# Designing a minibinder against a LysR family transcriptional regulator

The target is a LysR family transcriptional regulator from Gammaproteobacteria.

Target sequence: MENQNSPLVNNDPFLRDLLLFSVIAKRGSFSAAGTELGISPAHVSKRVLALEETLSCKLFNRTTRRVSITKDGETMLVWAQTIMDNVNGYAGDITG

Starting binder sequence: SRERRERLKRRYEELERALEEEIRAAEEAERAQGGGPERARRKRRRLQRLLVPVRKSLEQLEHGFPEAALEVILEELRKVMVAIAAQ

The two are predicted to dock like this:
Amino acid sequence: MENQNSPLVNNDPFLRDLLLFSVIAKRGSFSAAGTELGISPAHVSKRVLALEETLSCKLFNRTTRRVSITKDGETMLVWAQTIMDNVNGYAGDITG
Amino acid sequence: SRERRERLKRRYEELERALEEEIRAAEEAERAQGGGPERARRKRRRLQRLLVPVRKSLEQLEHGFPEAALEVILEELRKVMVAIAAQ
């Protein structure tokens, strides 16, 4: 299923990965986030790792099976949510 | 470093000023009559909401959040502002 977010998100790899991060945090599940965004579970993990490298910080703890967000992840989530809210508001209603 | 942080702070302040200019332009467009006011009002509100993360970033610079992250966020916020303003 295609991502139904604004063209700005779809055409910017960083914003796309930031959206993925925010959905993982919201859903509490890498698998559920992948299903929502049409991304395989292996690809979800790979993109989160790439995002963490770009940001120079860890967003999720690697030592647990369940989703566990780091302190830096919590802070980054504030920006991610704020950016997505503004981007989605720009594009109007967004279907998830 | 302190020098990198000061440069980043100035870049965020420049973005804040650019955003305020776009908001002012949208406000002037709102006063124009016809079908344009609704589009201009929507644009103004979206630009105003974008001030929130910009100002949050300025606060986080003082609290030592990773500068690499704030640099990437700056570039993305600038892109979003440009896209909204182009509507």
């Amino acid at each position: 299923m295609e991502n139904q977010n604004s063209p700005l998100v779809n055409n910017d790899p960083f914003l796309r990965d930031l959206l993925l991060f925010s959905v993982i945090a919201k859903r509490g599940s890498f698998s559920a986030a992948g299903t929502e965004l049409g991304i395989s579970p292996a690809h979800v993990s790979k993109r989160v790792l790439a995002l963490e490298e770009t940001l120079s910080c860890k967003l999720f703890n690697r030592t647990t099976r369940r989703v566990s967000i780091t302190k830096d992840g919590e802070t980054m989530l504030v920006w991610a949510q704020t950016i997505m809210d503004n981007v989605n508001g720009y594009a109007g209603d967004i279907t998830g | 470093s302190r020098e990198r942080r000061e440069r980043l702070k100035r870049r965020y302040e420049e973005l804040e000023r650019a955003l305020e200019e776009e908001i002012r332009a949208a406000e002037e467009a709102e006063r124009a009559q016809g079908g344009g006011p609704e589009r201009a009002r929507r644009k103004r509100r979206r630009l105003q909401r974008l001030l929130v993360p910009v100002r949050k970033s300025l606060e986080q610079l003082e609290h030592g959040f990773p500068e690499a992250a704030l640099e990437v966020i700056l570039e993305e916020l600038r892109k979003v502002m440009v896209a909204i303003a182009a509507q």

Every structure and binding outcome here is a computed prediction, not an experimental measurement.

## 1. Candidate R46V

R46V, in the binder's second helix, scores below the starting design, which remains the reference. The arginine packs against target Y90 and hydrogen-bonds to its backbone, whereas valine only grazes target L8. Binder I84 gains contact with L8, but binder S57 loses its hydrogen bond to target W79. Valine probably lacks the reach and polarity to replace arginine.

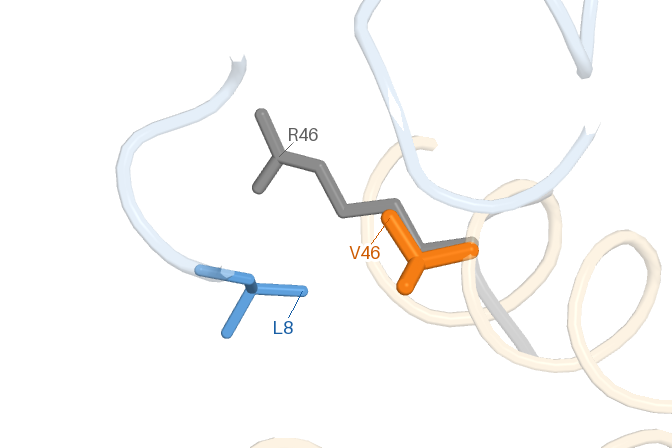
R46V near target L8, with the old binder laid onto the new pose; the old side chain is gray, the new one orange and target residues blue. Only one of the repeated predictions is pictured each time, with dashes for its possible hydrogen bonds; the text follows the consensus of the predictions, so the two can differ.

## 2. Candidate K79Y

With K79Y in the third helix, predicted binding is unchanged, and lysine stays. A salt bridge to target D12 gives way to packing against target L8. Either the two interactions are of similar value, or neither contributes much.

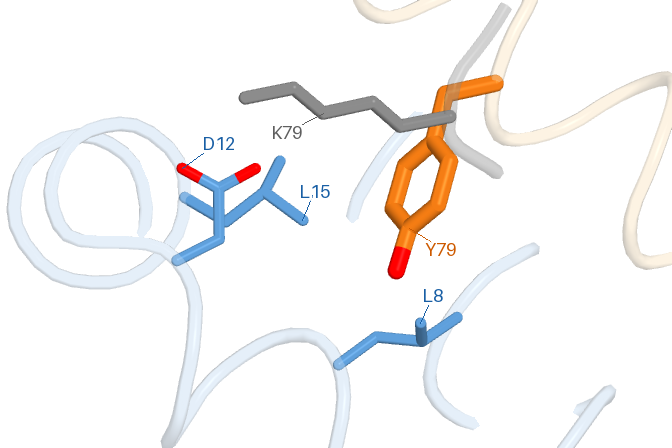
K79Y with target L8, D12 and L15.

## 3. Candidate A69I + A83L

The third-helix pair A69I + A83L ranks lower and is dropped. In the reference, these alanines rest against target L55 and L8, respectively; the candidate cannot be placed reliably on the target. Larger side chains may crowd a close fit, but neither mutation can be singled out.

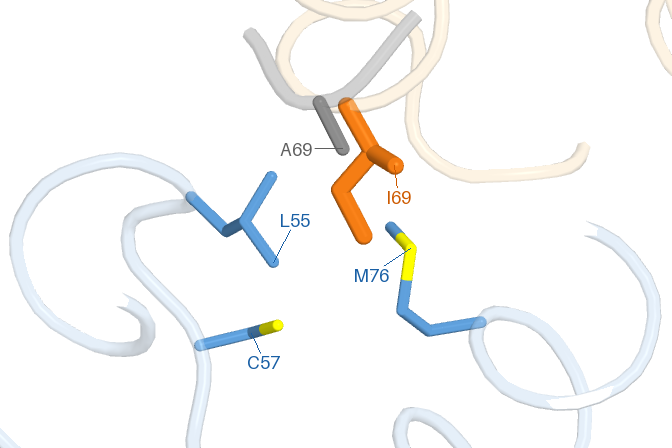
A69I with target L55, C57 and M76.

## 4. Candidate I73L

I73L scores level with the reference and is not kept. Leucine preserves this third-helix position's contact with target W79 and also reaches target M76. The patch appears to accept either hydrophobic shape.

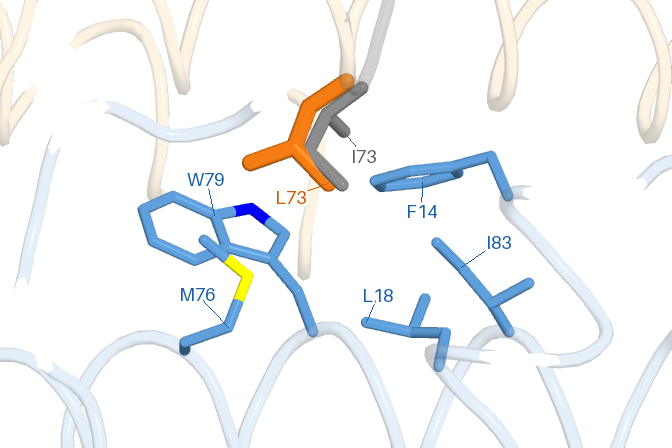
I73L with target F14, L18, M76, W79 and I83.

## 5. Candidate V80L

Predicted binding is improved by V80L, which becomes the reference. Valine in the third helix touches target V87, while the longer leucine spans both V87 and L8, plausibly covering more hydrophobic surface. Elsewhere, binder R42 gains a salt bridge to target D93, and binder K56 loses contact with target W79.

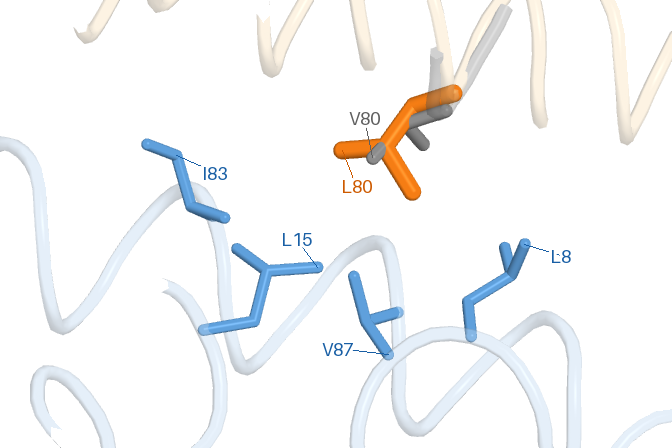
V80L with target L8, L15, I83 and V87.

## 6. Candidate R46M + S57Y

R46M + S57Y, both in the second helix, scores far below the reference and is discarded. R46 now only brushes target N86 and G89, while S57 packs against and hydrogen-bonds to target W79. The candidate has no dependable binding pose. Tyrosine may be too bulky beside W79, although the methionine could also be responsible.

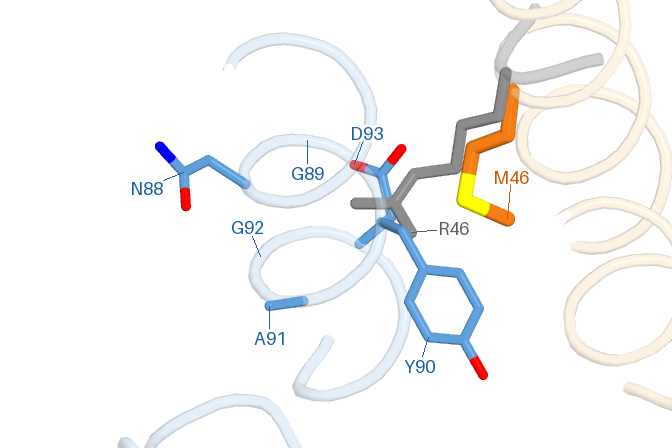
R46M with target residues N88 through D93.

## 7. Candidate A83F

A83F leaves predicted binding unchanged, so alanine is retained. Alanine touches target L8, but phenylalanine finds no stable partner. This position near the end of the third helix evidently tolerates bulk without profiting from it.

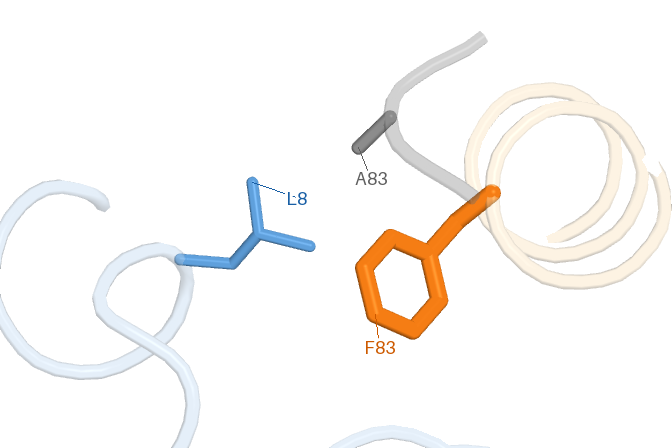
A83F with target L8.

## 8. Candidate F65H

F65H ranks far lower, and the reference stands. From the loop between the second and third helices, phenylalanine packs against target D72, T75, M76 and W79. With histidine, the complex cannot be modelled confidently. The smaller, more polar ring is probably a poor substitute against methionine and tryptophan.

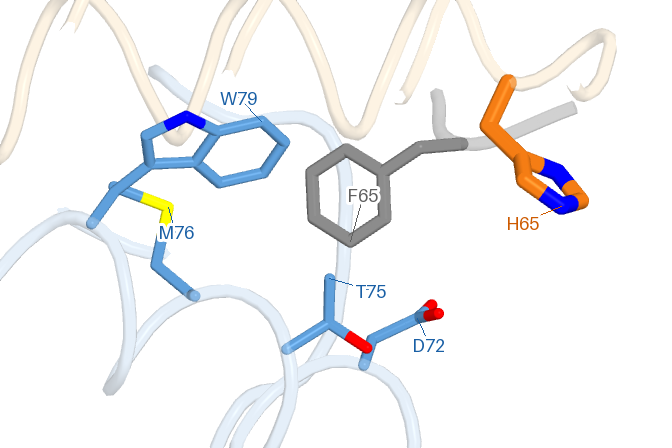
F65H laid onto the earlier design's pose, with target D72, T75, M76 and W79.

## 9. Candidate R46H

R46H ranks alongside the reference and is not adopted. Where arginine skims target N86 and G89, histidine packs against G89 and Y90 and hydrogen-bonds to D93. These closer contacts bring no clear benefit, so they do not explain the result.

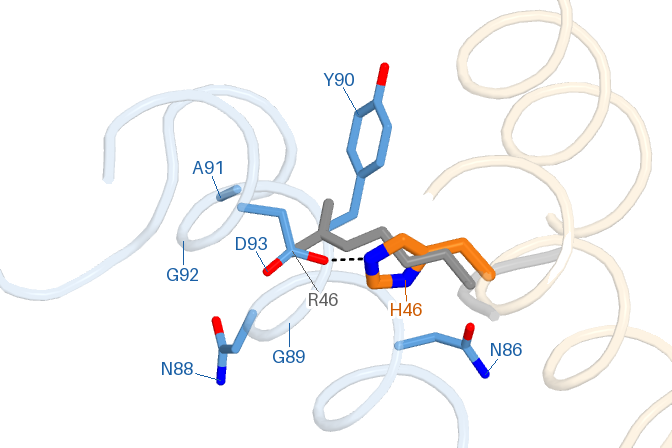
R46H with target N86 and N88 through D93.

## 10. Candidate R42H

Predicted binding is essentially unchanged with R42H in the second helix, and arginine stays. Packing and a salt bridge with target D93 are replaced by a glancing contact with G92. This ion pair near the target's C-terminus seems dispensable.

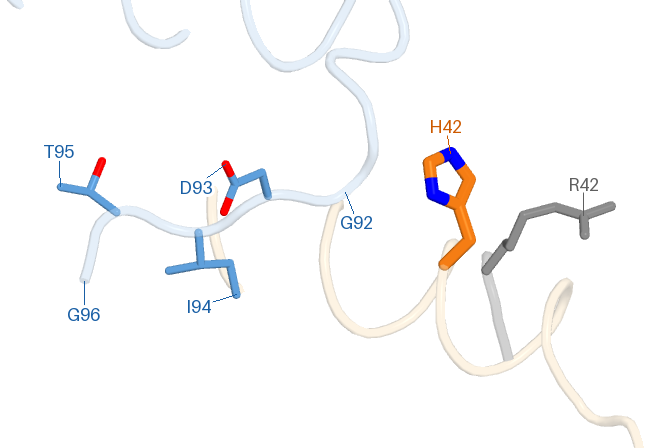
R42H with target residues G92 through G96.

## 11. Candidate F65K

F65K scores far below the reference and is set aside. Phenylalanine's packing against target D72, T75, M76 and W79 again gives way to an uncertain pose. Lysine could in principle pair with D72, but its flexible, charged chain apparently cannot replace a hydrophobic ring.

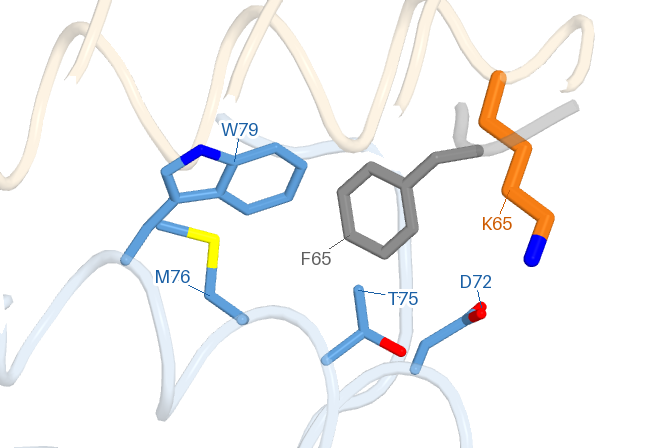
F65K laid onto the earlier design's pose, with target D72, T75, M76 and W79.

## 12. Candidate F65W + Q87I

With F65W + Q87I, predicted binding is reduced, and neither mutation is kept. Tryptophan hydrogen-bonds to target D72 and packs against T75 and M76, but misses W79. Binder position 87, the C-terminus, has no persistent contact before or after. Losing the W79 contact is a plausible cause, though the pair does not isolate it.

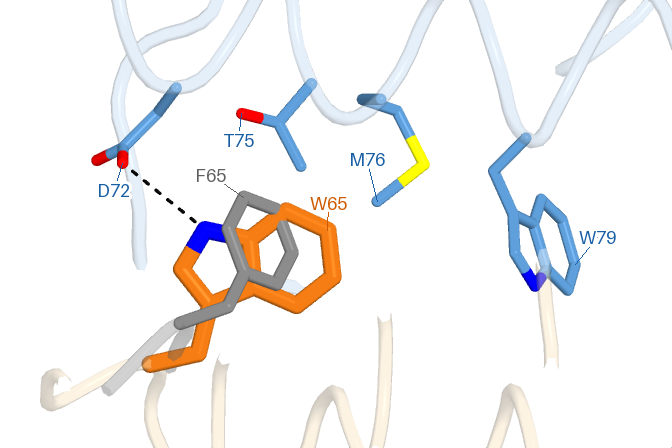
F65W with target D72, T75, M76 and W79.

## 13. Candidate E38R + L80H

E38R + L80H ranks lower and is not carried forward. Position 38, in the second helix, makes no lasting target contact in either form. Histidine gives up leucine's packing against target L8 and V87 and merely grazes L15. Binder V72 gains contact with target L55, while binder R42 and L77 lose their links to target D93 and I83. A polar ring likely suits this hydrophobic patch poorly, but E38R may also contribute.

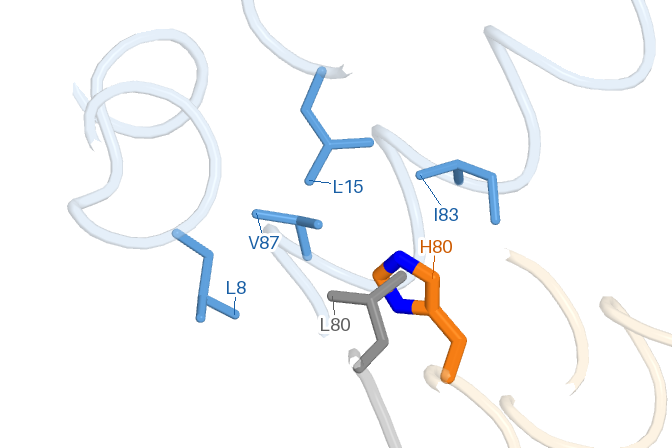
L80H with target L8, L15, I83 and V87.

## 14. Candidate K56L + A68P

K56L + A68P scores far above the reference and replaces it. In the second helix, lysine touches target V78, whereas leucine packs against both V78 and W79. Alanine lies loosely beside target T54, L55 and S56, whereas proline settles against S56. Binder R42 loses its salt bridge to target D93.

Leucine suits its nonpolar neighbours, and proline may stiffen the start of the third helix. Either mutation, or both, could account for the gain.

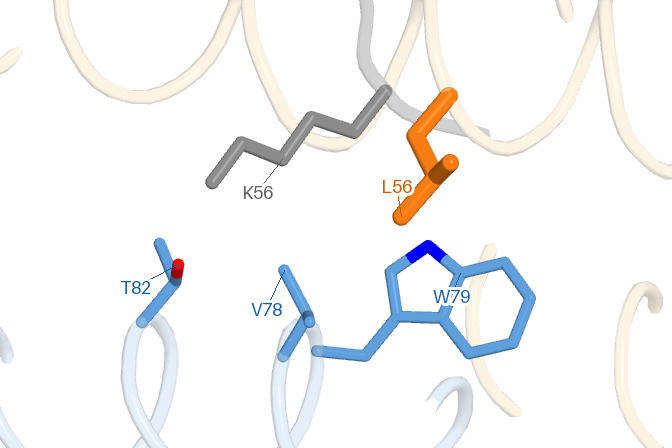
K56L with target V78, W79 and T82.

## 15. Candidate V72M

V72M ranks higher and becomes the reference. In this third-helix position, valine touches target F14, while methionine also reaches T54 and L55. Its longer, flexible side chain probably fills the space between them better. Binder A83 and Q87 also gain packing against target Y90.

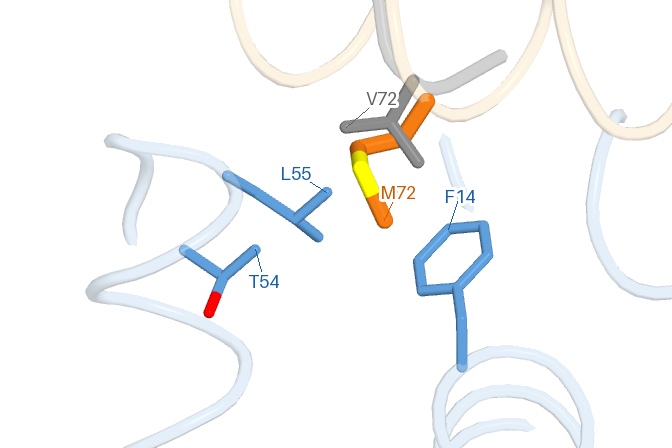
V72M with target F14, T54 and L55.

## 16. Candidate P53G + S57G

Predicted binding is improved with P53G + S57G in the second helix, and both are carried forward. G53 keeps the backbone hydrogen bond to target W79 but loses proline's packing against T82. G57 gives up serine's hydrogen bond and only brushes W79. Binder R46 gains a hydrogen bond to target N86, and binder E76 gains contact with target I83. Meanwhile, binder M72, I73 and L77 lose contact with target T54, F14 and I83, respectively.

The contacts do not readily explain the gain. Removing side chains may let the helix resettle around W79, but neither glycine is tested alone.

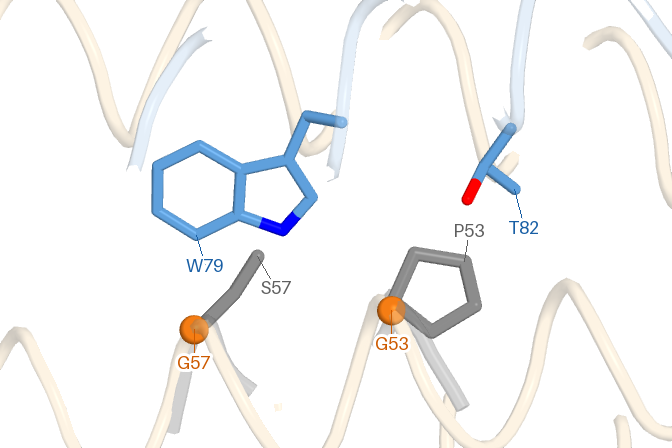
P53G + S57G with target W79 and T82.

## 17. Candidate K79A

K79A scores about the same as the reference and is not kept. Alanine abandons the salt bridge to target D12 without a replacement, and binder A83 loses contact with target Y90. Together with K79Y, this suggests that the salt bridge contributes little.

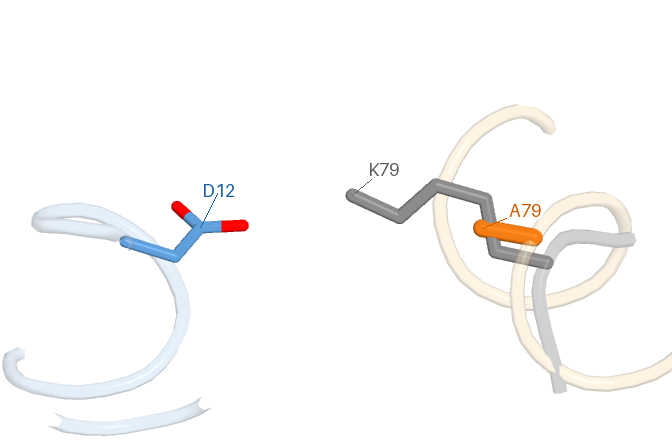
K79A with target D12.

## The final design

The best design is candidate 16, carrying P53G + K56L + S57G + A68P + V72M + V80L. It ranks far higher than the starting design, and its interface is predicted with confidence.

Final binder sequence: SRERRERLKRRYEELERALEEEIRAAEEAERAQGGGPERARRKRRRLQRLLVGVRLGLEQLEHGFPEPALEMILEELRKLMVAIAAQ

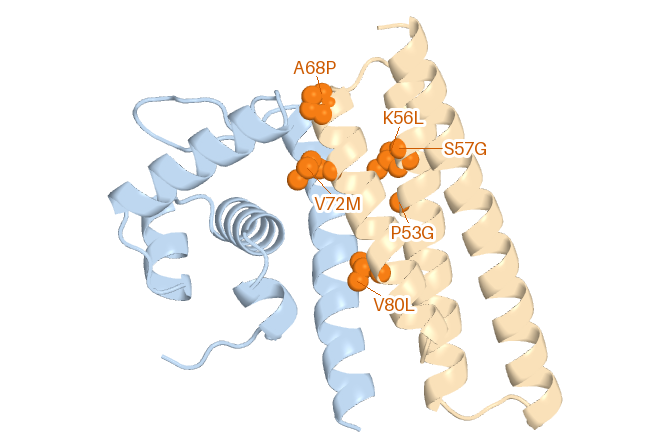
The final complex, with the target pale blue, the binder pale orange and side chains that differ from the start as orange spheres.

## What this target wants from a binder

The predictions favor a hydrophobic interface centred on target W79, which binder L56, Q60, F65, L70 and I73 pack against. Phenylalanine is the preferred residue tried at binder position 65, and isoleucine or leucine serves at 73. Longer nonpolar side chains are favored on either side: methionine at 72 against target F14 and L55, and leucine at 80 against target I83 and V87. Leucine at 56 with proline at 68, and glycines at 53 and 57, are supported only as pairs.

The salt bridges from binder R42 and K79 appear optional. At binder position 46, arginine and histidine, both able to hydrogen-bond, fare similarly, while valine ranks below arginine.

The clearest thing to avoid is a polar or charged replacement for binder F65. Histidine at 80 and added bulk at 57 or 69 are also suspect, although each is tested only alongside another mutation.